# Tuning a nanobody against a VapC45 PIN-like domain protein

The target is a VapC45 PIN-like domain-containing protein from Actinomycetes.

Target sequence: MKDAEVRFYFDADILGLAHVVCALRPDCTFPGDKGKKIKRHIRGECIVRETKTPDREWIPIVASRGWVAITRDADIQNHLSLLQLVQEFQLRLVTLTGSDAGTPSRQLGIVIPQWRNIESLVDRHGPLIIAATRTGFRHVDIEKAIEGIRSGRERRRGPRQTSTDPRLF

Starting nanobody, numbered sequentially along its chain: QVQLQESGGGLVQAGGSLRLSCAASERFSEDQINGWYRQAPGKEREFVATIFSNGRTYYADSVKGRFTISRDNAKNTVYLQMNSLKPEDTAVYYCAAYVITDDGAKSYWGQGTQVTVSS

A model of the two together, with the target as the first chain:
């Protein structure tokens, strides 16, 4: 019986998918996972104890453990706080997107065909974001996305408006 | 409870260099992430650099090639070497530690040190 080496973290937004995958794979975990024996491996309890753990708390944890994170976010290029956290903590993130991202069974329909590509990210360095669909596996340009959000806000609101939350950093 | 104390700030001419230090009250853990952030008057706090316990670093584009983050585990200190300084680097610089424990991640911040780059 060997301790499992966790490599992948499934975010709370896709817990239905997480329970299916993590029942079969000892190297995958999710927030609130109490651990499991799978054949000759024991996966321990996940250090992220609660499914409601905010991004600013779980991202540093997952990044420090060197895990590839998997989540669902239909509009990642407009999610400024997540883009910034991924960049700052050098997170490797796969977001399930498109028409197939709505339910656990459809999410599994993305993960199965894309799994070899997702696994290959273990050998890559962050920060990176992949938008994955059943047939697509595409890098998101994080810097361009951040600049696009900031430029759009400046045009709509004028030069004085910025979003600030100094506690985050 | 980790306490962080920045030092090394001051006034410097454009093109000059400064080295910031961030002394930690406790030994660095294997799961700790350290970073430098800065905030200019009237602007949001921005990311400057991070370093992981395995030595991997990442820099904001605005400082890449000019700034270097490093850490000395024996002295419990993180450094930011700032070269080729520009007036736009003028800000209060904060160090941060993200410490991973059994109860999750906790962030700790220093009080900040002023860096002023004159033209």
């Amino acid at each position: 019986m060997k301790d499992a080496e966790v490599r992948f973290y499934f975010d709370a937004d896709i817990l239905g998918l997480a329970h299916v995958v993590c029942a079969l794979r000892p190297d995958c975990t999710f927030p609130g996972d109490k651990g499991k024996k799978i054949k000759r491996h024991i996966r321990g309890e996940c250090i992220v104890r609660e499914t409601k753990t905010p991004d600013r708390e779980w991202i540093p944890i997952v990044a420090s453990r060197g895990w590839v994170a998997i989540t669902r976010d239909a509009d990642i290029q407009n999610h400024l706080s997540l883009l910034q956290l991924v960049q700052e903590f050098q997170l490797r993130l796969v977001t399930l997107t498109g028409s197939d991202a709505g339910t656990p069974s459809r999410q599994l329909g993305i993960v199965i065909p894309q799994w070899r590509n997702i696994e290959s990210l273990v050998d890559r360095h962050g920060p990176l974001i992949i938008a994955a669909t059943r047939t697509g596996f595409r890098h998101v340009d994080i810097e361009k996305a951040i600049e696009g959000i900031r430029s759009g806000r400046e045009r709509r609101r004028g030069p004085r408006q910025t979003s600030t939350d100094p506690r985050l950093f | 409870q980790v306490q962080l104390q920045e030092s090394g700030g001051g006034l410097v001419q454009a093109g000059g260099s400064l080295r910031l230090s961030c002394a930690a009250s406790e030994r660095f853990s294997e799961d700790q992430i350290n970073g430098w952030y800065r905030q200019a008057p009237g602007k949001e706090r921005e990311f400057v650099a991070t370093i992981f316990s395995n030595g991997r670093t990442y820099y904001a584009d605005s400082v890449k090639g000019r700034f270097t983050i490093s850490r000395d585990n024996a002295k419990n200190t993180v450094y930011l070497q700032m070269n080729s300084l520009k007036p736009e680097d003028t800000a209060v610089y904060y160090c941060a530690a993200y410490v991973i424990t059994d109860d999750g991640a906790k962030s700790y911040w220093g009080q900040g040190t002023q860096v002023t780059v004159s033209s």

All structures and binding effects here come from predicted complexes, not from measurements.

## Mutant 1: Arg56Asp, Ile100Val

The starting nanobody is the first reference. Its CDR2 residue Arg56 hydrogen-bonds to target Gln90 and rests against target His125, while Ile100 in CDR3 contacts target Ile61.

Predicted affinity is far lower, and the reference stays. The mutant cannot be placed reliably on the target, so no contacts show which mutation is responsible.

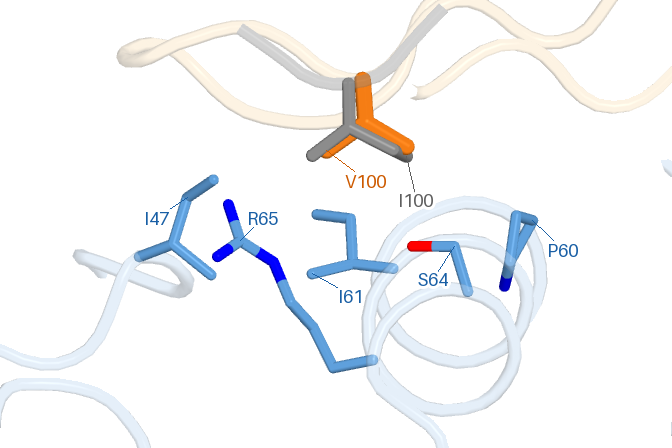
Ile100Val near target Ile47, Ile61 and Ser64, with the old side chain gray, the new one orange and target residues blue. Dashes in these pictures mark polar contacts in a single prediction; some don't hold up in repeat predictions, and the text doesn't count them.

## Mutant 2: Ile100Val, Asp102Gln

Ile100, beside target Ile61, is shortened again. Its CDR3 neighbor Asp102, whose backbone hydrogen-bonds to target Arg49, loses its charge.

The pair is predicted to impair binding and is dropped. The modelled complex is too uncertain to explain why.

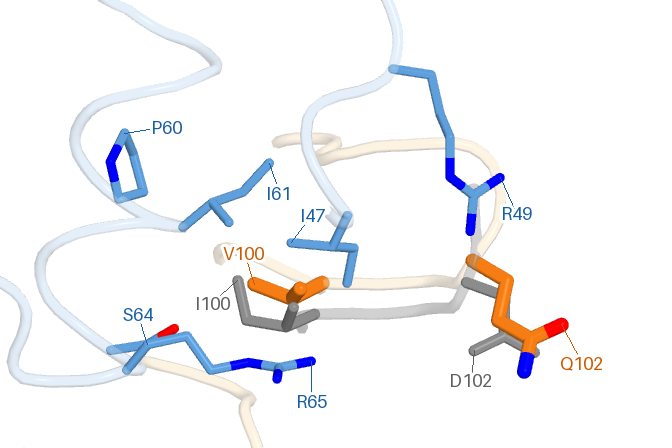
Ile100Val and Asp102Gln with target Arg49, Ile61 and Arg65.

## Mutant 3: Phe52Asn, Ile100Val, Ala105Leu

Phe52 in CDR2 lies across target Ala63, Ser64, Phe89 and Gln90. In CDR3, Ile100 and Ala105 both meet target Ile61.

Predicted affinity is much higher, and this mutant becomes the reference. Asn52 retains only target Gln90, Val100 still meets target Ile61, and Leu105 spans target Glu57, Pro60 and Ile61. New hydrogen bonds join the binder's Arg56 backbone to target Gln90 and binder Tyr58 to target Gln87. Leucine plausibly buries more of the helix's nonpolar face, and the smaller asparagine may let CDR2 settle, though their contributions cannot be separated.

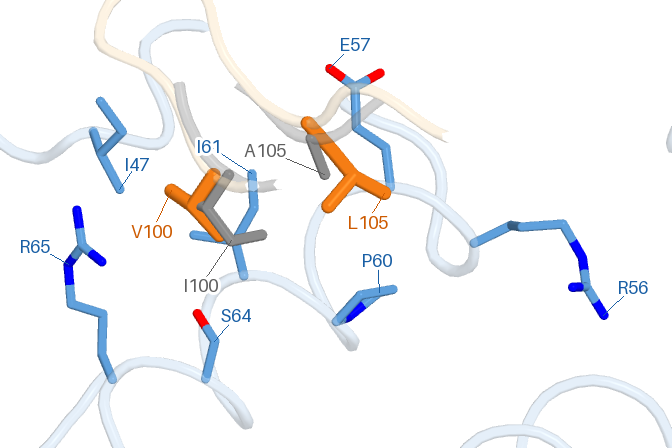
Ile100Val and Ala105Leu with target Glu57, Pro60 and Ile61.

## Mutant 4: Tyr58Asn, Gly104Phe

Binder Tyr58 hydrogen-bonds to target Gln87 and lies against that residue, Gln90 and Pro127. Gly104 in CDR3 only grazes target Ile61.

These mutations are predicted to impair binding severely and are discarded. No dependable complex emerges. Asparagine probably cannot cover the surface that the ring does, and phenylalanine may crowd CDR3.

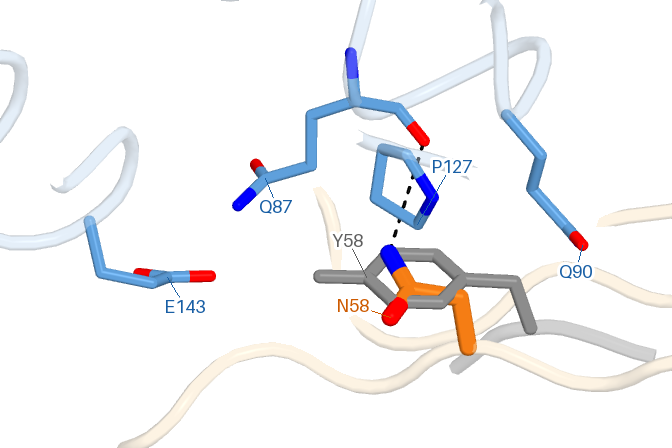
Tyr58Asn with target Gln87, Gln90 and Pro127.

## Mutant 5: Thr57Asn, Val100Tyr

Thr57 in CDR2 has marginal contact with target Gln90, and binder Val100 sits against target Ile61.

With predicted affinity far lower, the reference stands. The binding geometry is unresolved, but tyrosine may be too large for a site that accommodates valine or isoleucine.

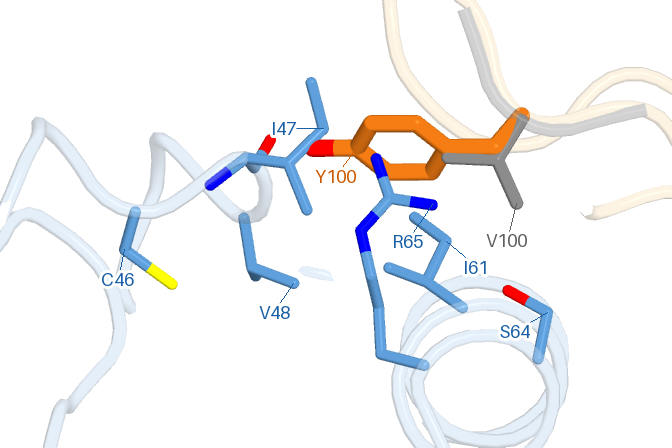
Val100Tyr, laid onto the reference pose, with target Ile47, Ile61 and Ser64.

## Mutant 6: Val100Tyr, Asp102Met

Tyrosine again replaces Val100 beside target Ile61. Methionine replaces Asp102, whose backbone bonds to target Arg49.

Predicted affinity is again much lower, and neither mutation is kept. Placement remains uncertain. The shared tyrosine supports the crowding interpretation, although it is never tested alone.

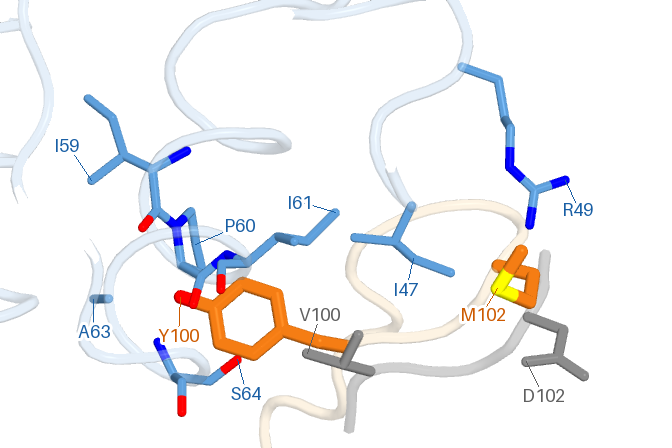
Val100Tyr and Asp102Met, laid onto the reference pose, with target Ile47, Arg49 and Ile61.

## Mutant 7: Arg56Asp, Ser107Thr

Binder Arg56 now hydrogen-bonds to target Gln90 through its own backbone, and both leans on and hydrogen-bonds to target His125. Ser107 in CDR3 has no persistent target contact.

The pair is predicted to improve binding and joins the reference. Asp56 preserves the hydrogen bonds with less packing, while Thr107 makes no lasting contact. A short carboxylate may suit the histidine better than arginine does, but the contacts do not establish the cause. Arg56Asp also appears in mutant 1, so accompanying mutations evidently matter.

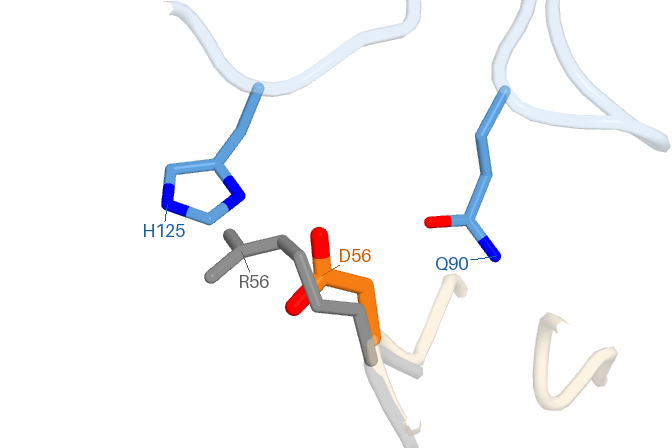
Arg56Asp with target Gln90 and His125.

## Mutant 8: Thr57Phe, Leu105Gln

Binder Thr57 brushes target Gln90, whereas binder Leu105 covers target Glu57, Pro60 and Ile61.

Predicted affinity is far lower, so both mutations are set aside. There is no trustworthy arrangement to inspect. A polar amide may match proline and isoleucine poorly, though the bulky Phe57 could also contribute.

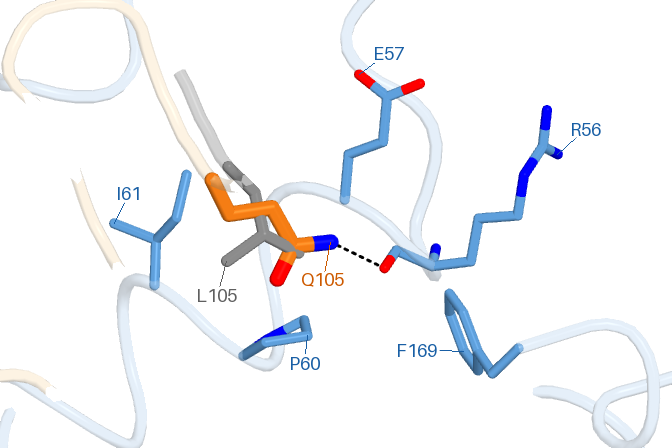
Leu105Gln with target Glu57, Pro60 and Ile61.

## Mutant 9: Ser29Leu, Val100Ile

Ser29 in CDR1 makes no consistent target contact. In the current reference, Val100 touches target Ile47 as well as Ile61.

This combination is predicted to impair binding and is not adopted. Leu29 gains no stable contact, and Ile100 additionally reaches target Ser64. However, binder Ser53 loses its hydrogen bond to that serine's backbone, and binder Ile33 leaves target Ala63. The extra carbon at position 100 may nudge neighboring loops away from the helix.

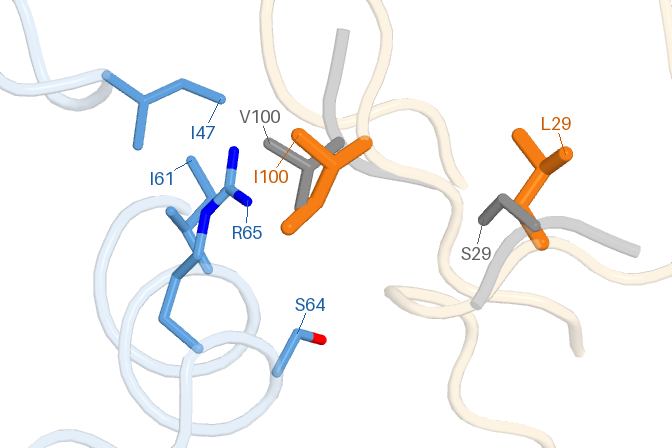
Val100Ile and Ser29Leu with target Ile47, Ile61 and Ser64.

## Mutant 10: Ile33Met, Asp56Gln

Ile33 in CDR1 nestles against target Ala63, Ser64 and Phe89. Binder Asp56 hydrogen-bonds to target His125 and, through its backbone, to target Gln90.

Predicted affinity is essentially unchanged, and the reference is retained. Met33 keeps the same partners, and Gln56 keeps the hydrogen bonds while adding packing against target His125. That gain may offset the loss of binder Ser53's bond to target Ser64. A negative charge at binder position 56 seems dispensable.

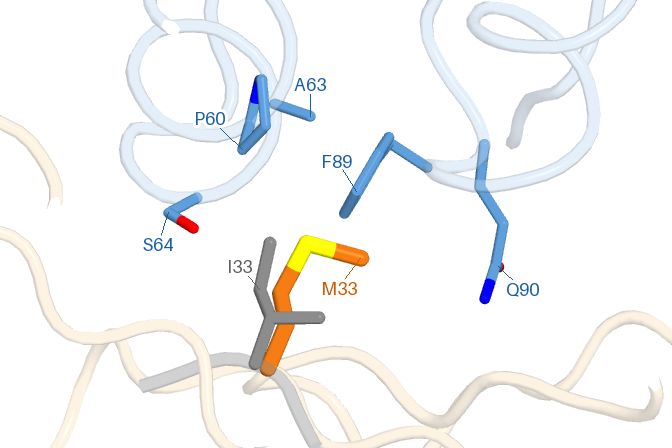
Ile33Met with target Ala63, Ser64 and Phe89.

## Mutant 11: Asn52Arg, Val100Ile, Leu105Ala

Binder Asn52 touches target Gln90. Val100 and Leu105, which together cover target Ile47, Glu57, Pro60 and Ile61, revert to their starting identities.

Predicted affinity is much lower, and the mutant is dropped. The nanobody shifts, with Arg52 bonding to the backbone of target Ala63. Ile100 trades target Ile47 for Ser64, and Ala105 reaches only target Ile61. Binder Thr50 loses its packing against target Glu88, and binder Ser53 its bond to target Ser64. The new hydrogen bond apparently cannot repay these losses.

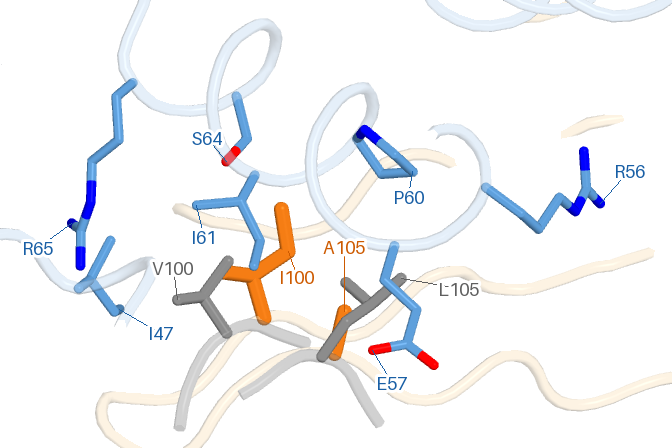
Val100Ile and Leu105Ala with target Ile47, Pro60 and Ile61.

## Mutant 12: Thr57Asn, Tyr98Leu, Leu105His

Binder Thr57 skims target Gln90. In CDR3, Tyr98 rests against target Phe89, and Leu105 against target Glu57, Pro60 and Ile61.

The trio is predicted to impair binding greatly and is discarded. Without a reliable complex, losing the aromatic pairing and adding polarity at position 105 are only plausible causes.

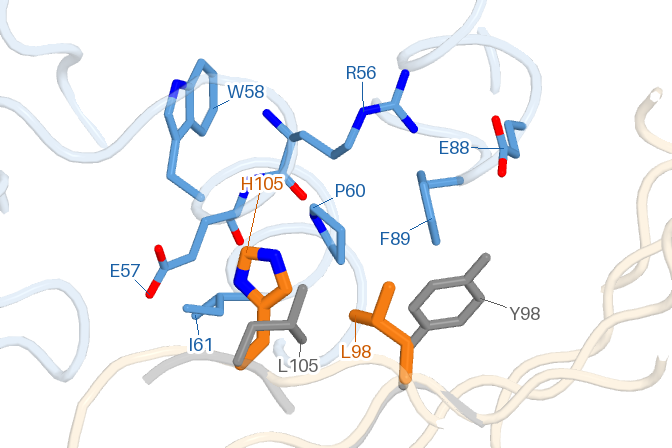
Leu105His and Tyr98Leu, laid onto the reference pose, with target Pro60, Ile61 and Phe89.

## Mutant 13: Ser53Thr, Tyr98Thr, Leu105Ile

Ser53 in CDR2 hydrogen-bonds to the backbone of target Ser64. Binder Tyr98 meets target Phe89, and binder Leu105 lies on the target helix around Pro60.

The reference holds, as predicted affinity is far lower. Thr98 and Ile105 keep their partners, but the nanobody moves, Thr53 loses the hydrogen bond, and binder Ile33 leaves target Ala63 and Ser64. Binder Val100 now reaches target Ser64, and binder Asp102 forms a salt bridge with target Arg65. The new side chains all branch near the backbone, which may spoil the fit despite these gains.

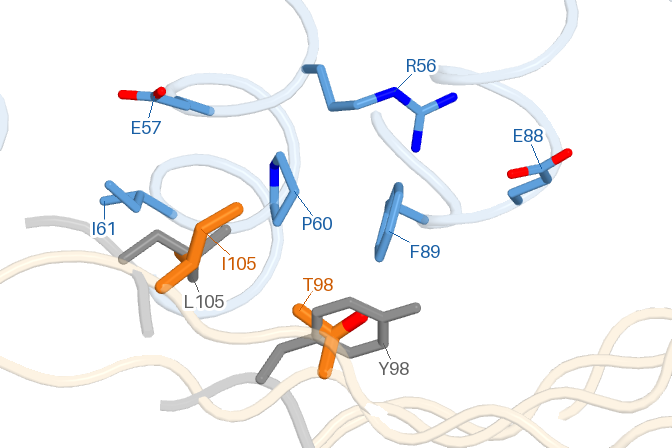
Leu105Ile and Tyr98Thr with target Pro60, Ile61 and Phe89.

## Mutant 14: Thr57Ile, Gly104Asn

Both binder residues are peripheral: Thr57 lightly contacts target Gln90, and Gly104 grazes target Glu57 and Ile61.

The mutations are predicted to impair binding strongly and are not kept. Ile57 remains marginal, and Asn104 has no lasting contact. Packing is lost between binder Ile33 and target Ala63, and between binder Thr50 and target Glu88. The effect may be indirect, perhaps because CDR3 needs glycine's backbone freedom.

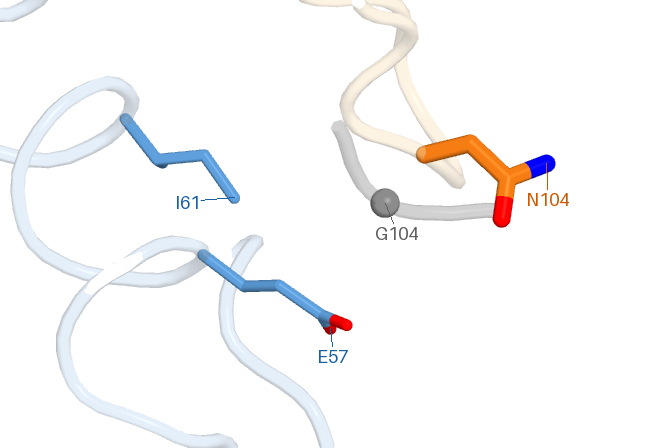
Gly104Asn with target Glu57 and Ile61.

## Mutant 15: Asp31Tyr, Tyr98Val

Asp31 in CDR1 forms a salt bridge with target Arg65, and binder Tyr98 contacts target Phe89.

Much lower predicted affinity leaves the reference in place. The mutant's position is uncertain, but removing both a charge pair and an aromatic contact is a likely explanation.

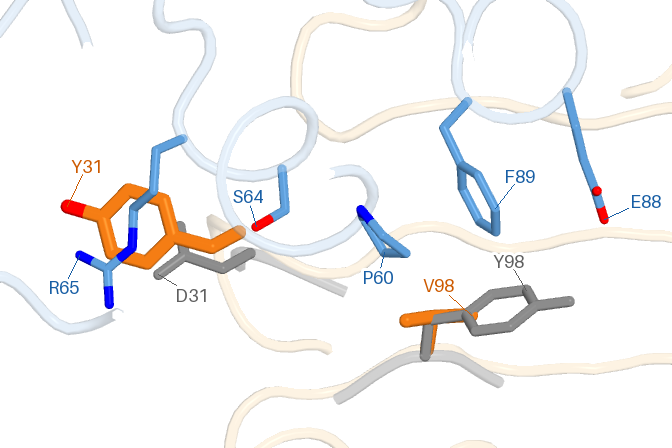
Tyr98Val and Asp31Tyr with target Arg65 and Phe89.

## Mutant 16: Ile33Met, Thr50Gln, Asp102Tyr

Binder Ile33 contacts target Ala63, Ser64 and Phe89. Thr50 in CDR2 sits against target Glu88, hydrogen-bonding to its backbone and to target Gln90. Binder Asp102 now only brushes target Ile47 and Arg49.

This set is predicted to impair binding severely and is dropped, with no credible placement found. Since Met33 is tolerated in mutant 10, suspicion falls on the longer Gln50 or the bulky Tyr102.

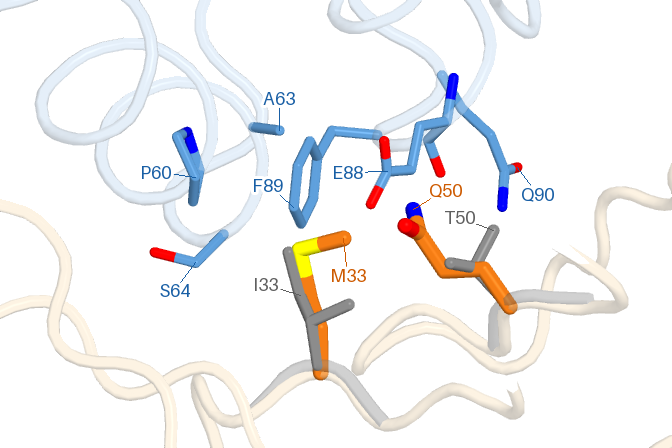
Ile33Met and Thr50Gln, laid onto the reference pose, with target Glu88, Phe89 and Gln90.

## What the predictions favor

The best design is mutant 7, which carries Phe52Asn, Arg56Asp, Ile100Val, Ala105Leu and Ser107Thr. Its complex is modelled with confidence, and its predicted affinity is far higher than the starting nanobody's.

Final sequence: QVQLQESGGGLVQAGGSLRLSCAASERFSEDQINGWYRQAPGKEREFVATINSNGDTYYADSVKGRFTISRDNAKNTVYLQMNSLKPEDTAVYYCAAYVVTDDGLKTYWGQGTQVTVSS

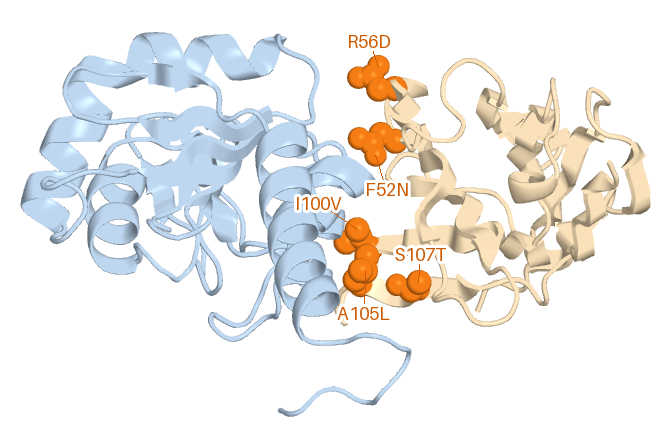
The final complex, with the target pale blue, the binder pale orange and side chains that differ from the start as orange spheres.

Because mutations always come in groups, preferences at single positions are inferences. Against target Ile47, Pro60 and Ile61, the predictions favor fitted aliphatic side chains: a compact valine at binder position 100 and leucine at 105. Target Phe89 is best matched by binder Tyr98, with isoleucine or methionine at 33.

The favored polar contacts join binder Asp31 to target Arg65, binder Ser53 to target Ser64, binder Thr50 to target Glu88 and Gln90, and binder Tyr58 to target Gln87. Near target Gln90 and His125, the best designs carry asparagine at 52 and aspartate or glutamine at 56.

The predictions argue against a large ring at binder position 100, polar or undersized residues at 105, removing the rings at 58 or 98, and replacing Thr57 or Gly104 merely because they look peripheral. Above all, they disfavor gaining a contact at the cost of lifting binder Ile33 and Ser53 off the target helix.